# A minibinder on the strand edge and hydrophobic flank of a secretion protein domain

The target is a bacterial type II secretion system protein E domain-containing protein from the Microgenomates group, possibly a single domain of it. The binder has 67 residues. All structures and binding outcomes here are computational predictions, not experimental measurements.

Target sequence: MDLGAEPFLIASVLTAVEAQRIVRRICPSCKTSYSPPPEIVSDFKNILGNLYPQDLKELVIYKGKGCKECNNSGYLGRIGIYETIMVTSSIAKMVLERSSAEAIEKQAVSEGMITMFQDGYLKILNGITTLEEILRVAKE

Starting design: RNRFVLYANEDGDDVVVAYADDPEAAKALEEYPDPYRPTFEDDDDDPSDILRALLAILAFLARRRRR

The binder's strand 2 pairs through backbone hydrogen bonds with the target strand from T15 to Q20. Just before it, binder D13 and D14 form salt bridges with target R78 and R21, respectively. Helix 2 lays I50, L51, L54, L55, I57, L58 and L61 against a largely hydrophobic target surface that includes L14, I85, V95 and I104.

Mutations always refer to the binder. Each design is built from and compared with the parent, the best design up to that point.

## Strand 2 and the neighboring helix

The first design combines A18M and L55F. A18 lies on strand 2, grazing target A16 and V17, while L55 in helix 2 rests against target V95. The design ranks worse, and the model cannot place it reliably. Either larger side chain could be responsible.

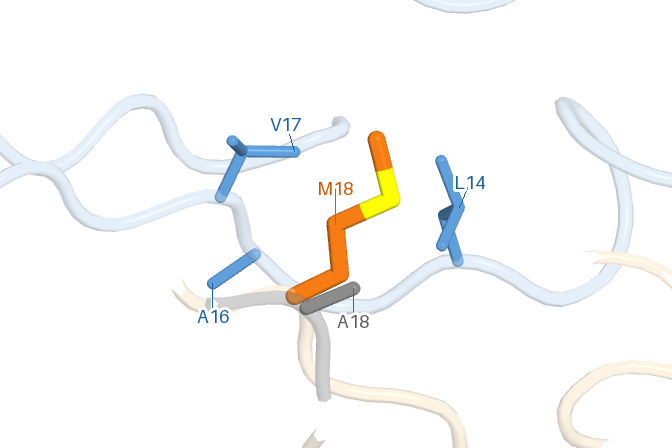
A18M near target L14, A16 and V17, with the old side chain gray, the new one orange and target residues blue. Each close-up shows one of several predicted models, with close polar atoms joined by dashes; the discussion ignores those that don't recur across predictions.

A18M is next paired with L61F, which replaces a helix 2 leucine touching target L14. This scores below the parent, again without a dependable binding mode. The shared methionine is a suspect, since it may crowd the strand pairing, but it is never tested alone.

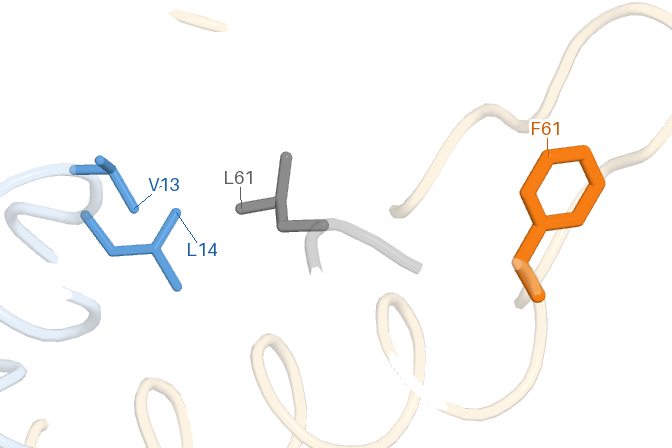
L61F laid onto the parent's pose, near target V13 and L14.

D14Y removes the loop aspartate that pairs with target R21 but also sits near the like charge of target E140. With it, L51W enlarges a helix residue touching target A101 and I104. The modelled interaction gets weaker and the placement uncertain. Losing the salt bridge may outweigh any relief from repulsion, or tryptophan may be too large.

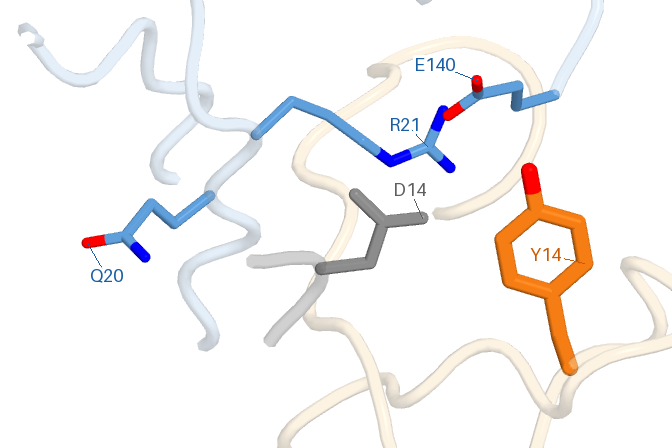
D14Y laid onto the parent's pose, near target Q20, R21 and E140.

V17N, D21L and R66Y come together. Binder V17 pairs with target E18, D21 hydrogen-bonds to target T15, and R66 only brushes the target's N-terminus. The combination is predicted to be damaging and yields no trustworthy complex. Asparagine favors strands less than valine does, and leucine cannot replace the aspartate's side-chain hydrogen bond, so either may contribute.

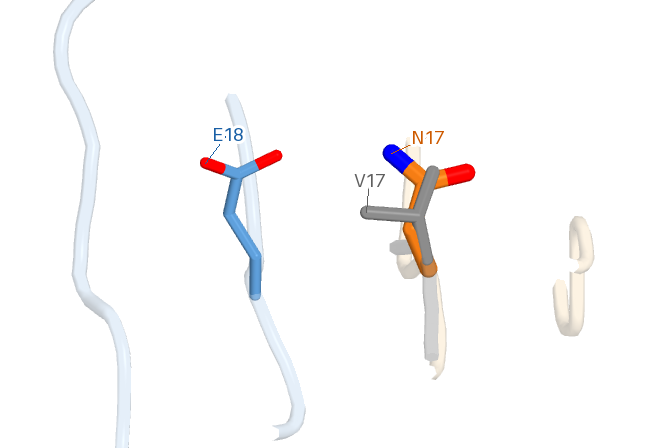
V17N beside target E18.

The next mutations are Y19T, A20D and L58Y. Y19 pairs with target T15 and A16 and hydrogen-bonds to target E18, A20 skims target V13 to T15, and L58 contacts target I10, L14 and V95. The design ranks worse, with its position unresolved. Ring packing lost from the strand, or bulk added to the helix, could explain this.

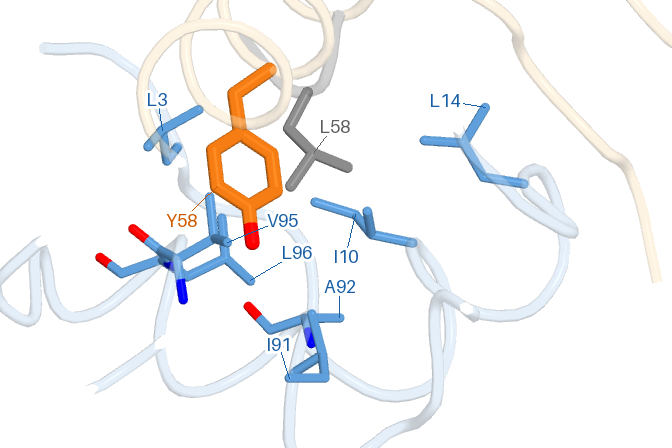
L58Y laid onto the parent's pose, near target I10, L14 and V95.

## The length of helix 2

L51F and L58I alter the leucines facing target A101 and I104, and target I10, L14 and V95, respectively. They are predicted to be tolerated, with no clear gain. The binder shifts: F51 reaches target I85, I104 and E105, while I58 keeps only target V95. Binder D49 loses its salt bridge to target R21, so gains and losses may cancel.

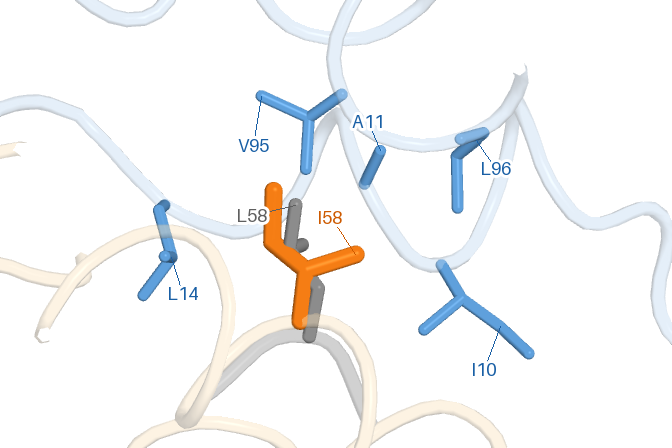
L58I near target I10, L14 and V95.

I50W replaces a residue nestled among target V17, E18, E83 and I85, and A59F enlarges one that hardly reaches target L3. The pair is expected to reduce affinity, and no convincing arrangement emerges. Tryptophan plausibly overfills a site that isoleucine already occupies well, though F59 may contribute.

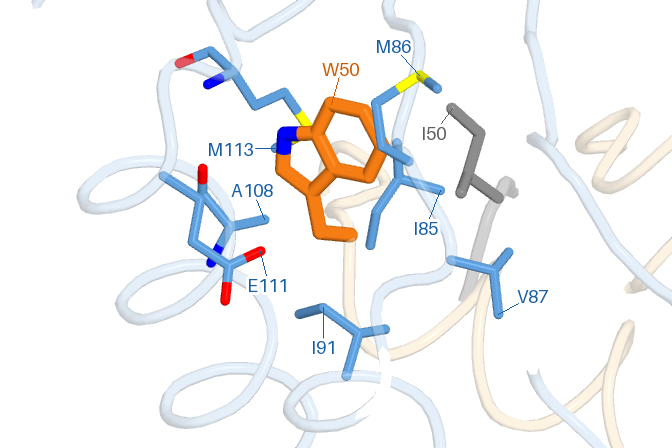
I50W laid onto the parent's pose, near target I85, V87 and M113.

Toward the helix end, A62F changes a contact with target L3, and R66E reverses a charge at the fringe of the interface. The design scores level with the parent. The binder shifts, and neither new residue holds a consistent target contact, suggesting that these positions contribute little.

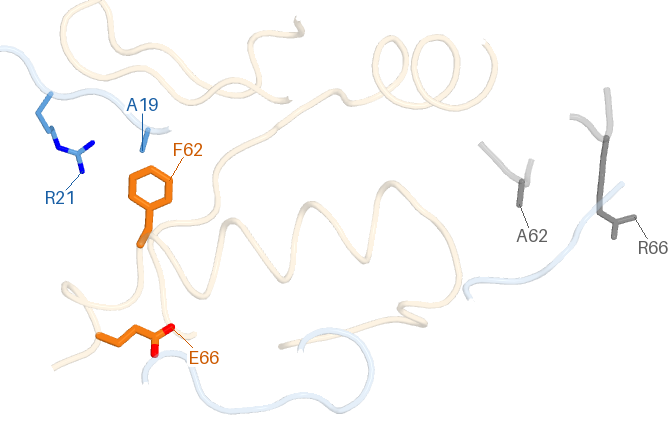
A62F and R66E, with the old binder laid onto the new pose and target A19 and R21 drawn.

## The strand pairing and the helix's hydrophobic face

V17T changes the strand residue paired with target E18, while L55F returns at the contact with target V95. The modelled interaction gets stronger, and this design becomes the parent. T17 keeps the backbone pairing, as suits a β-branched residue, and F55 touches target I104 as well as V95. The wider hydrophobic contact may help, although the two mutations cannot be separated. The earlier setback with L55F now points more toward A18M.

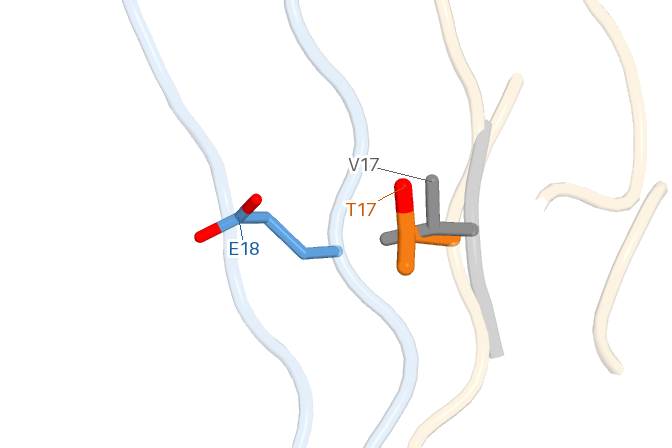
V17T beside target E18.

P47S replaces the loop proline against target A101, and L51I reshapes the neighboring contact with target A101 and I104. This design ranks better, so both mutations carry forward. I51 retains those partners, S47 only grazes target A101, and binder D21 gains a backbone hydrogen bond to target T15. A more flexible loop may let the helix settle, but the contacts give no clear explanation.

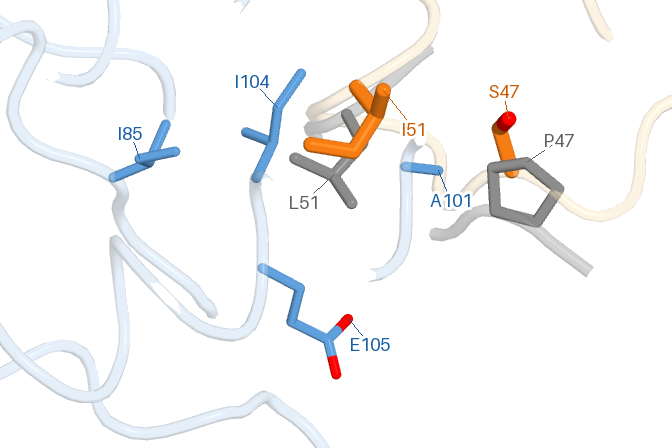
L51I and P47S near target I85, A101, I104 and E105.

Y19M removes the ring lying over target A16, and L58P replaces a leucine now touching target L3, I10 and V95. The design scores far below the parent and has no reliable docked structure. Proline lacks the backbone NH that a helix needs, making it a likely cause, and the missing ring may add to the cost.

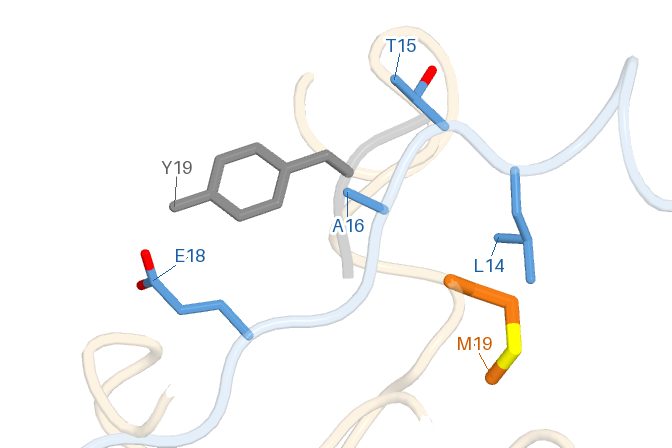
Y19M laid onto the parent's pose, near target T15, A16 and E18.

A25S changes a helix 1 contact with target V13. It comes with S47P and R65I, at positions that skim target A101 and G4, respectively. The modelled interaction gets weaker. S25 adds a hydrogen bond to the backbone of target V13, while P47 and I65 make only marginal contacts. These do not explain the decline, though it fits a preference for serine at 47.

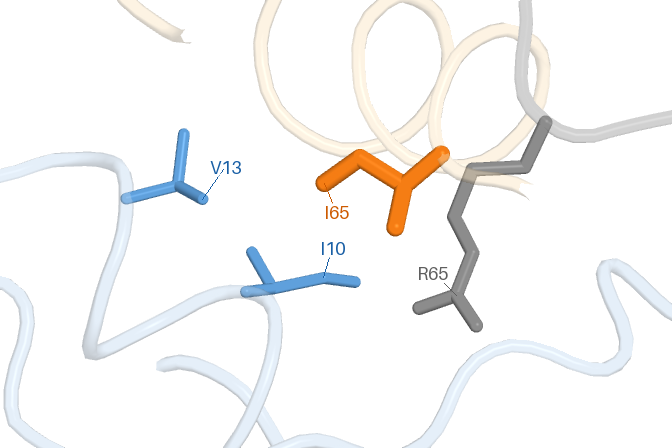
R65I near target I10 and V13, with the old binder laid onto the new pose.

L58D alone puts a charge where leucine touches target L3, I10 and V95. It is predicted to be advantageous and joins the parent. D58 keeps only target V95, but binder L29 now meets target V13 and L14, and binder S48 hydrogen-bonds to target E83. The shorter side chain may let the binder seat differently, giving room that isoleucine or tyrosine would not, without proline's disruption of the helix.

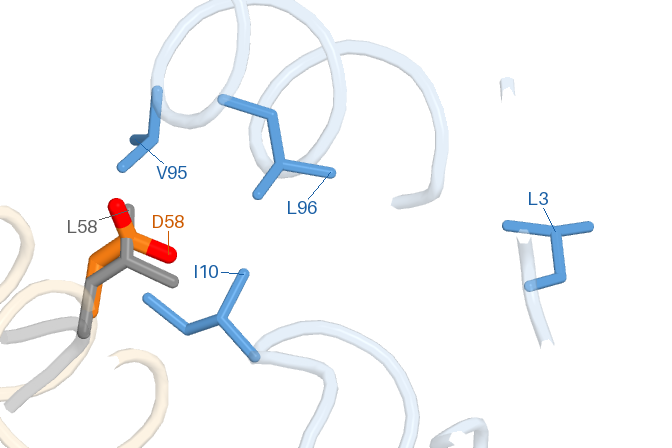
L58D near target L3, I10, V95 and L96.

D42P changes a loop residue with no lasting target contact, and L54I alters one set among target I10, I85 and V95. The design ranks worse. I54 keeps those partners and adds target V17, P42 stays off the interface, and binder L29 loses target L14. Isoleucine's lower helix preference or proline's rigidity could offset the added contact.

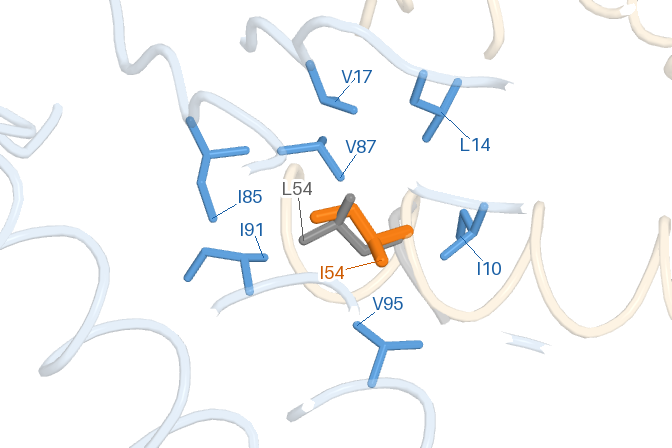
L54I among target I10, V17, I85 and V95.

## Strand 2 and the interface margins

V16K lengthens a strand residue lightly touching target V17 to A19. Alongside it, Y19F removes the hydroxyl from the tyrosine that covers target A16 and hydrogen-bonds to target E18. A large drop in affinity is expected, and the model finds no credible placement. A charge beside the paired strands or the lost hydroxyl could be responsible.

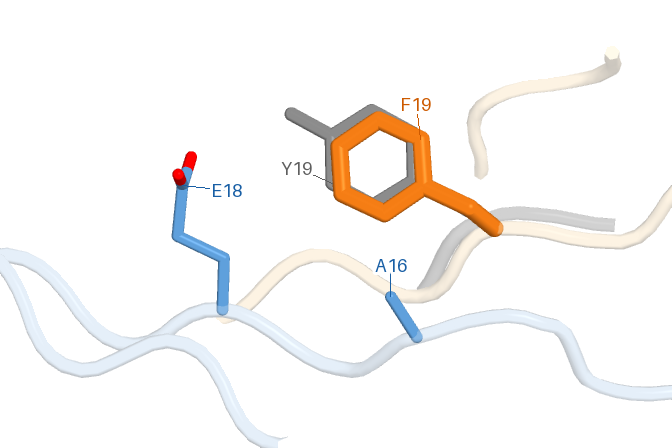
Y19F near target A16 and E18.

F40I changes a loop residue away from the interface, while L61Q makes the contact with target F8, I10 and V13 polar. The ranking is essentially unchanged. I40 makes no persistent target contact and Q61 only brushes target L9 and I10, so the leucine's packing appears dispensable.

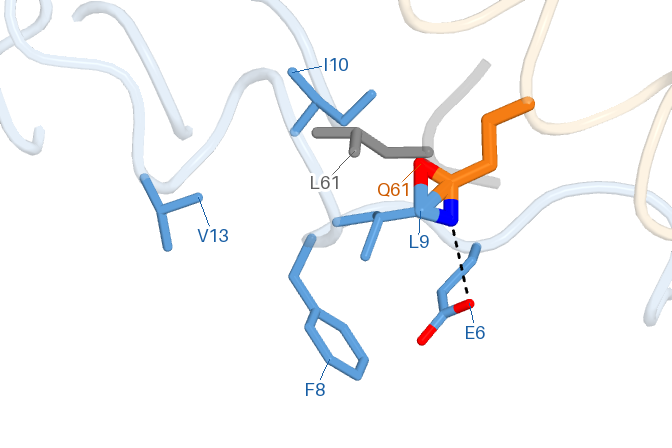
L61Q near target F8, L9, I10 and V13.

Y19F, at target A16 and E18, is now combined with D21R and A59D. D21 hydrogen-bonds to target T15, while A59 has no regular partner. This design scores above the parent and replaces it. F19 preserves the pairing and the contact with target A16, but loses the hydrogen bond to target E18. R21 of the binder lies along target S12 to L14 and forms a backbone hydrogen bond with target V13, while D59 makes a salt bridge with target R98. Both additions could help, and V16K becomes the likelier cause of the earlier drop.

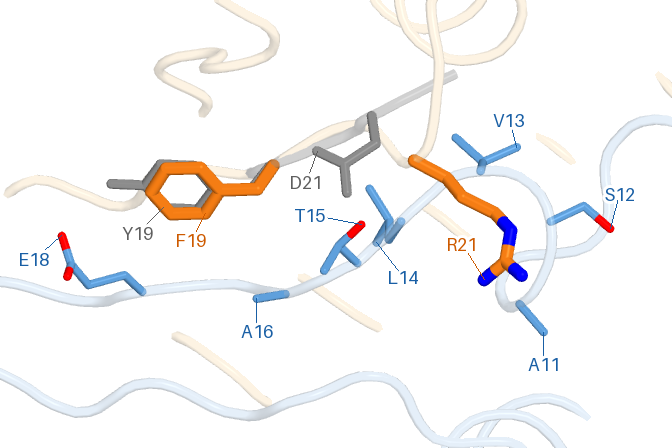
Y19F and D21R along target S12 to E18.

R21I replaces that arginine along target S12 to L14, and L54N changes the leucine contacting target I10, V17, I85 and V95. The modelled interaction gets much weaker, leaving the binder's position in doubt. Burying a polar amide among hydrophobic side chains is probably costly, and isoleucine lacks arginine's reach.

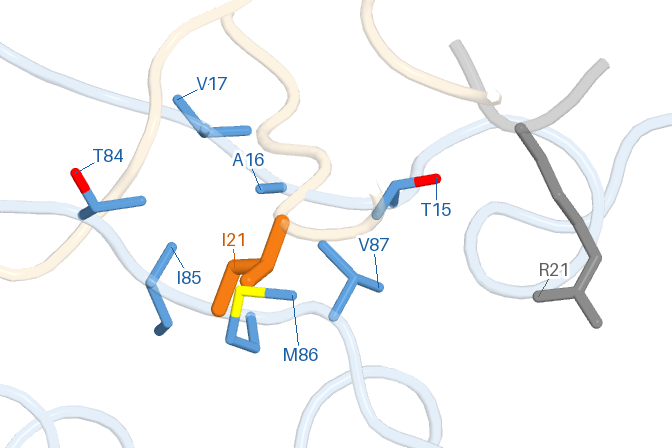
R21I laid onto the parent's pose, with target T15 to V17 and T84 to V87 drawn.

V15T and T17I change the strand residues paired with target Q20 and E18, respectively. The design ranks about the same, and the parent stays. Both backbone pairings persist, suggesting that these positions accept polar or nonpolar β-branched residues.

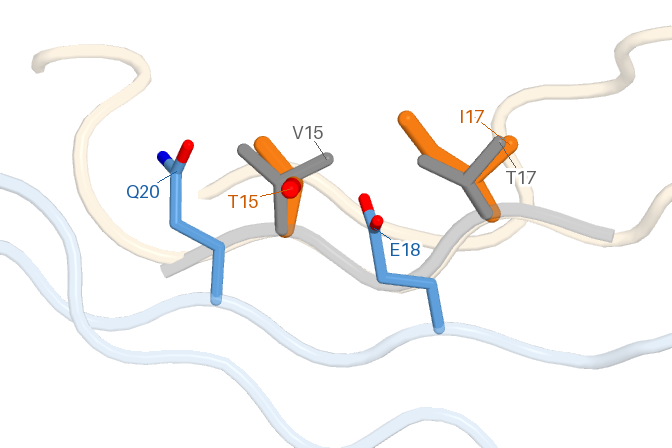
V15T and T17I beside target E18 and Q20.

## The resulting interface

The best design carries V17T, Y19F, D21R, P47S, L51I, L55F, L58D and A59D. It ranks far better than the start, and its interface is predicted with confidence.

Final design: RNRFVLYANEDGDDVVTAFARDPEAAKALEEYPDPYRPTFEDDDDDSSDIIRALFAIDDFLARRRRR

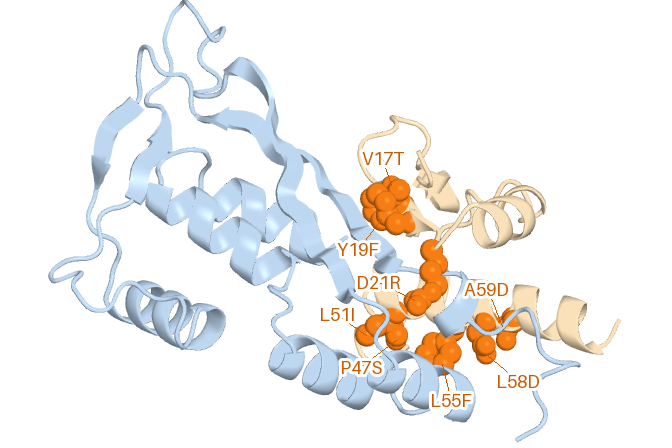
The final complex, with the target pale blue, the binder pale orange and side chains differing from the start as orange spheres.

The predictions favor a binder strand paired with target T15 to Q20, with β-branched residues at 15 and 17, small ones at 16 and 18, and an aromatic ring at 19. Arginine at 21 extends this contact toward target V13.

On helix 2, they favor I50, I51, L54 and F55 over the hydrophobic patch around target I85, V95 and I104, with serine at 47 just before the helix. Aspartates suit the rim: in the final model, binder D13 pairs with target R78, D14 and D49 with target R21, and D58 and D59 with target R98. Binder positions 61, 62 and 66 appear less important.

The modelled results argue against tryptophan at 50 or 51, methionine at 18, lysine at 16, a polar residue at 54 and proline within helix 2. These cautions come from combined mutations; only the predicted benefit of L58D is isolated.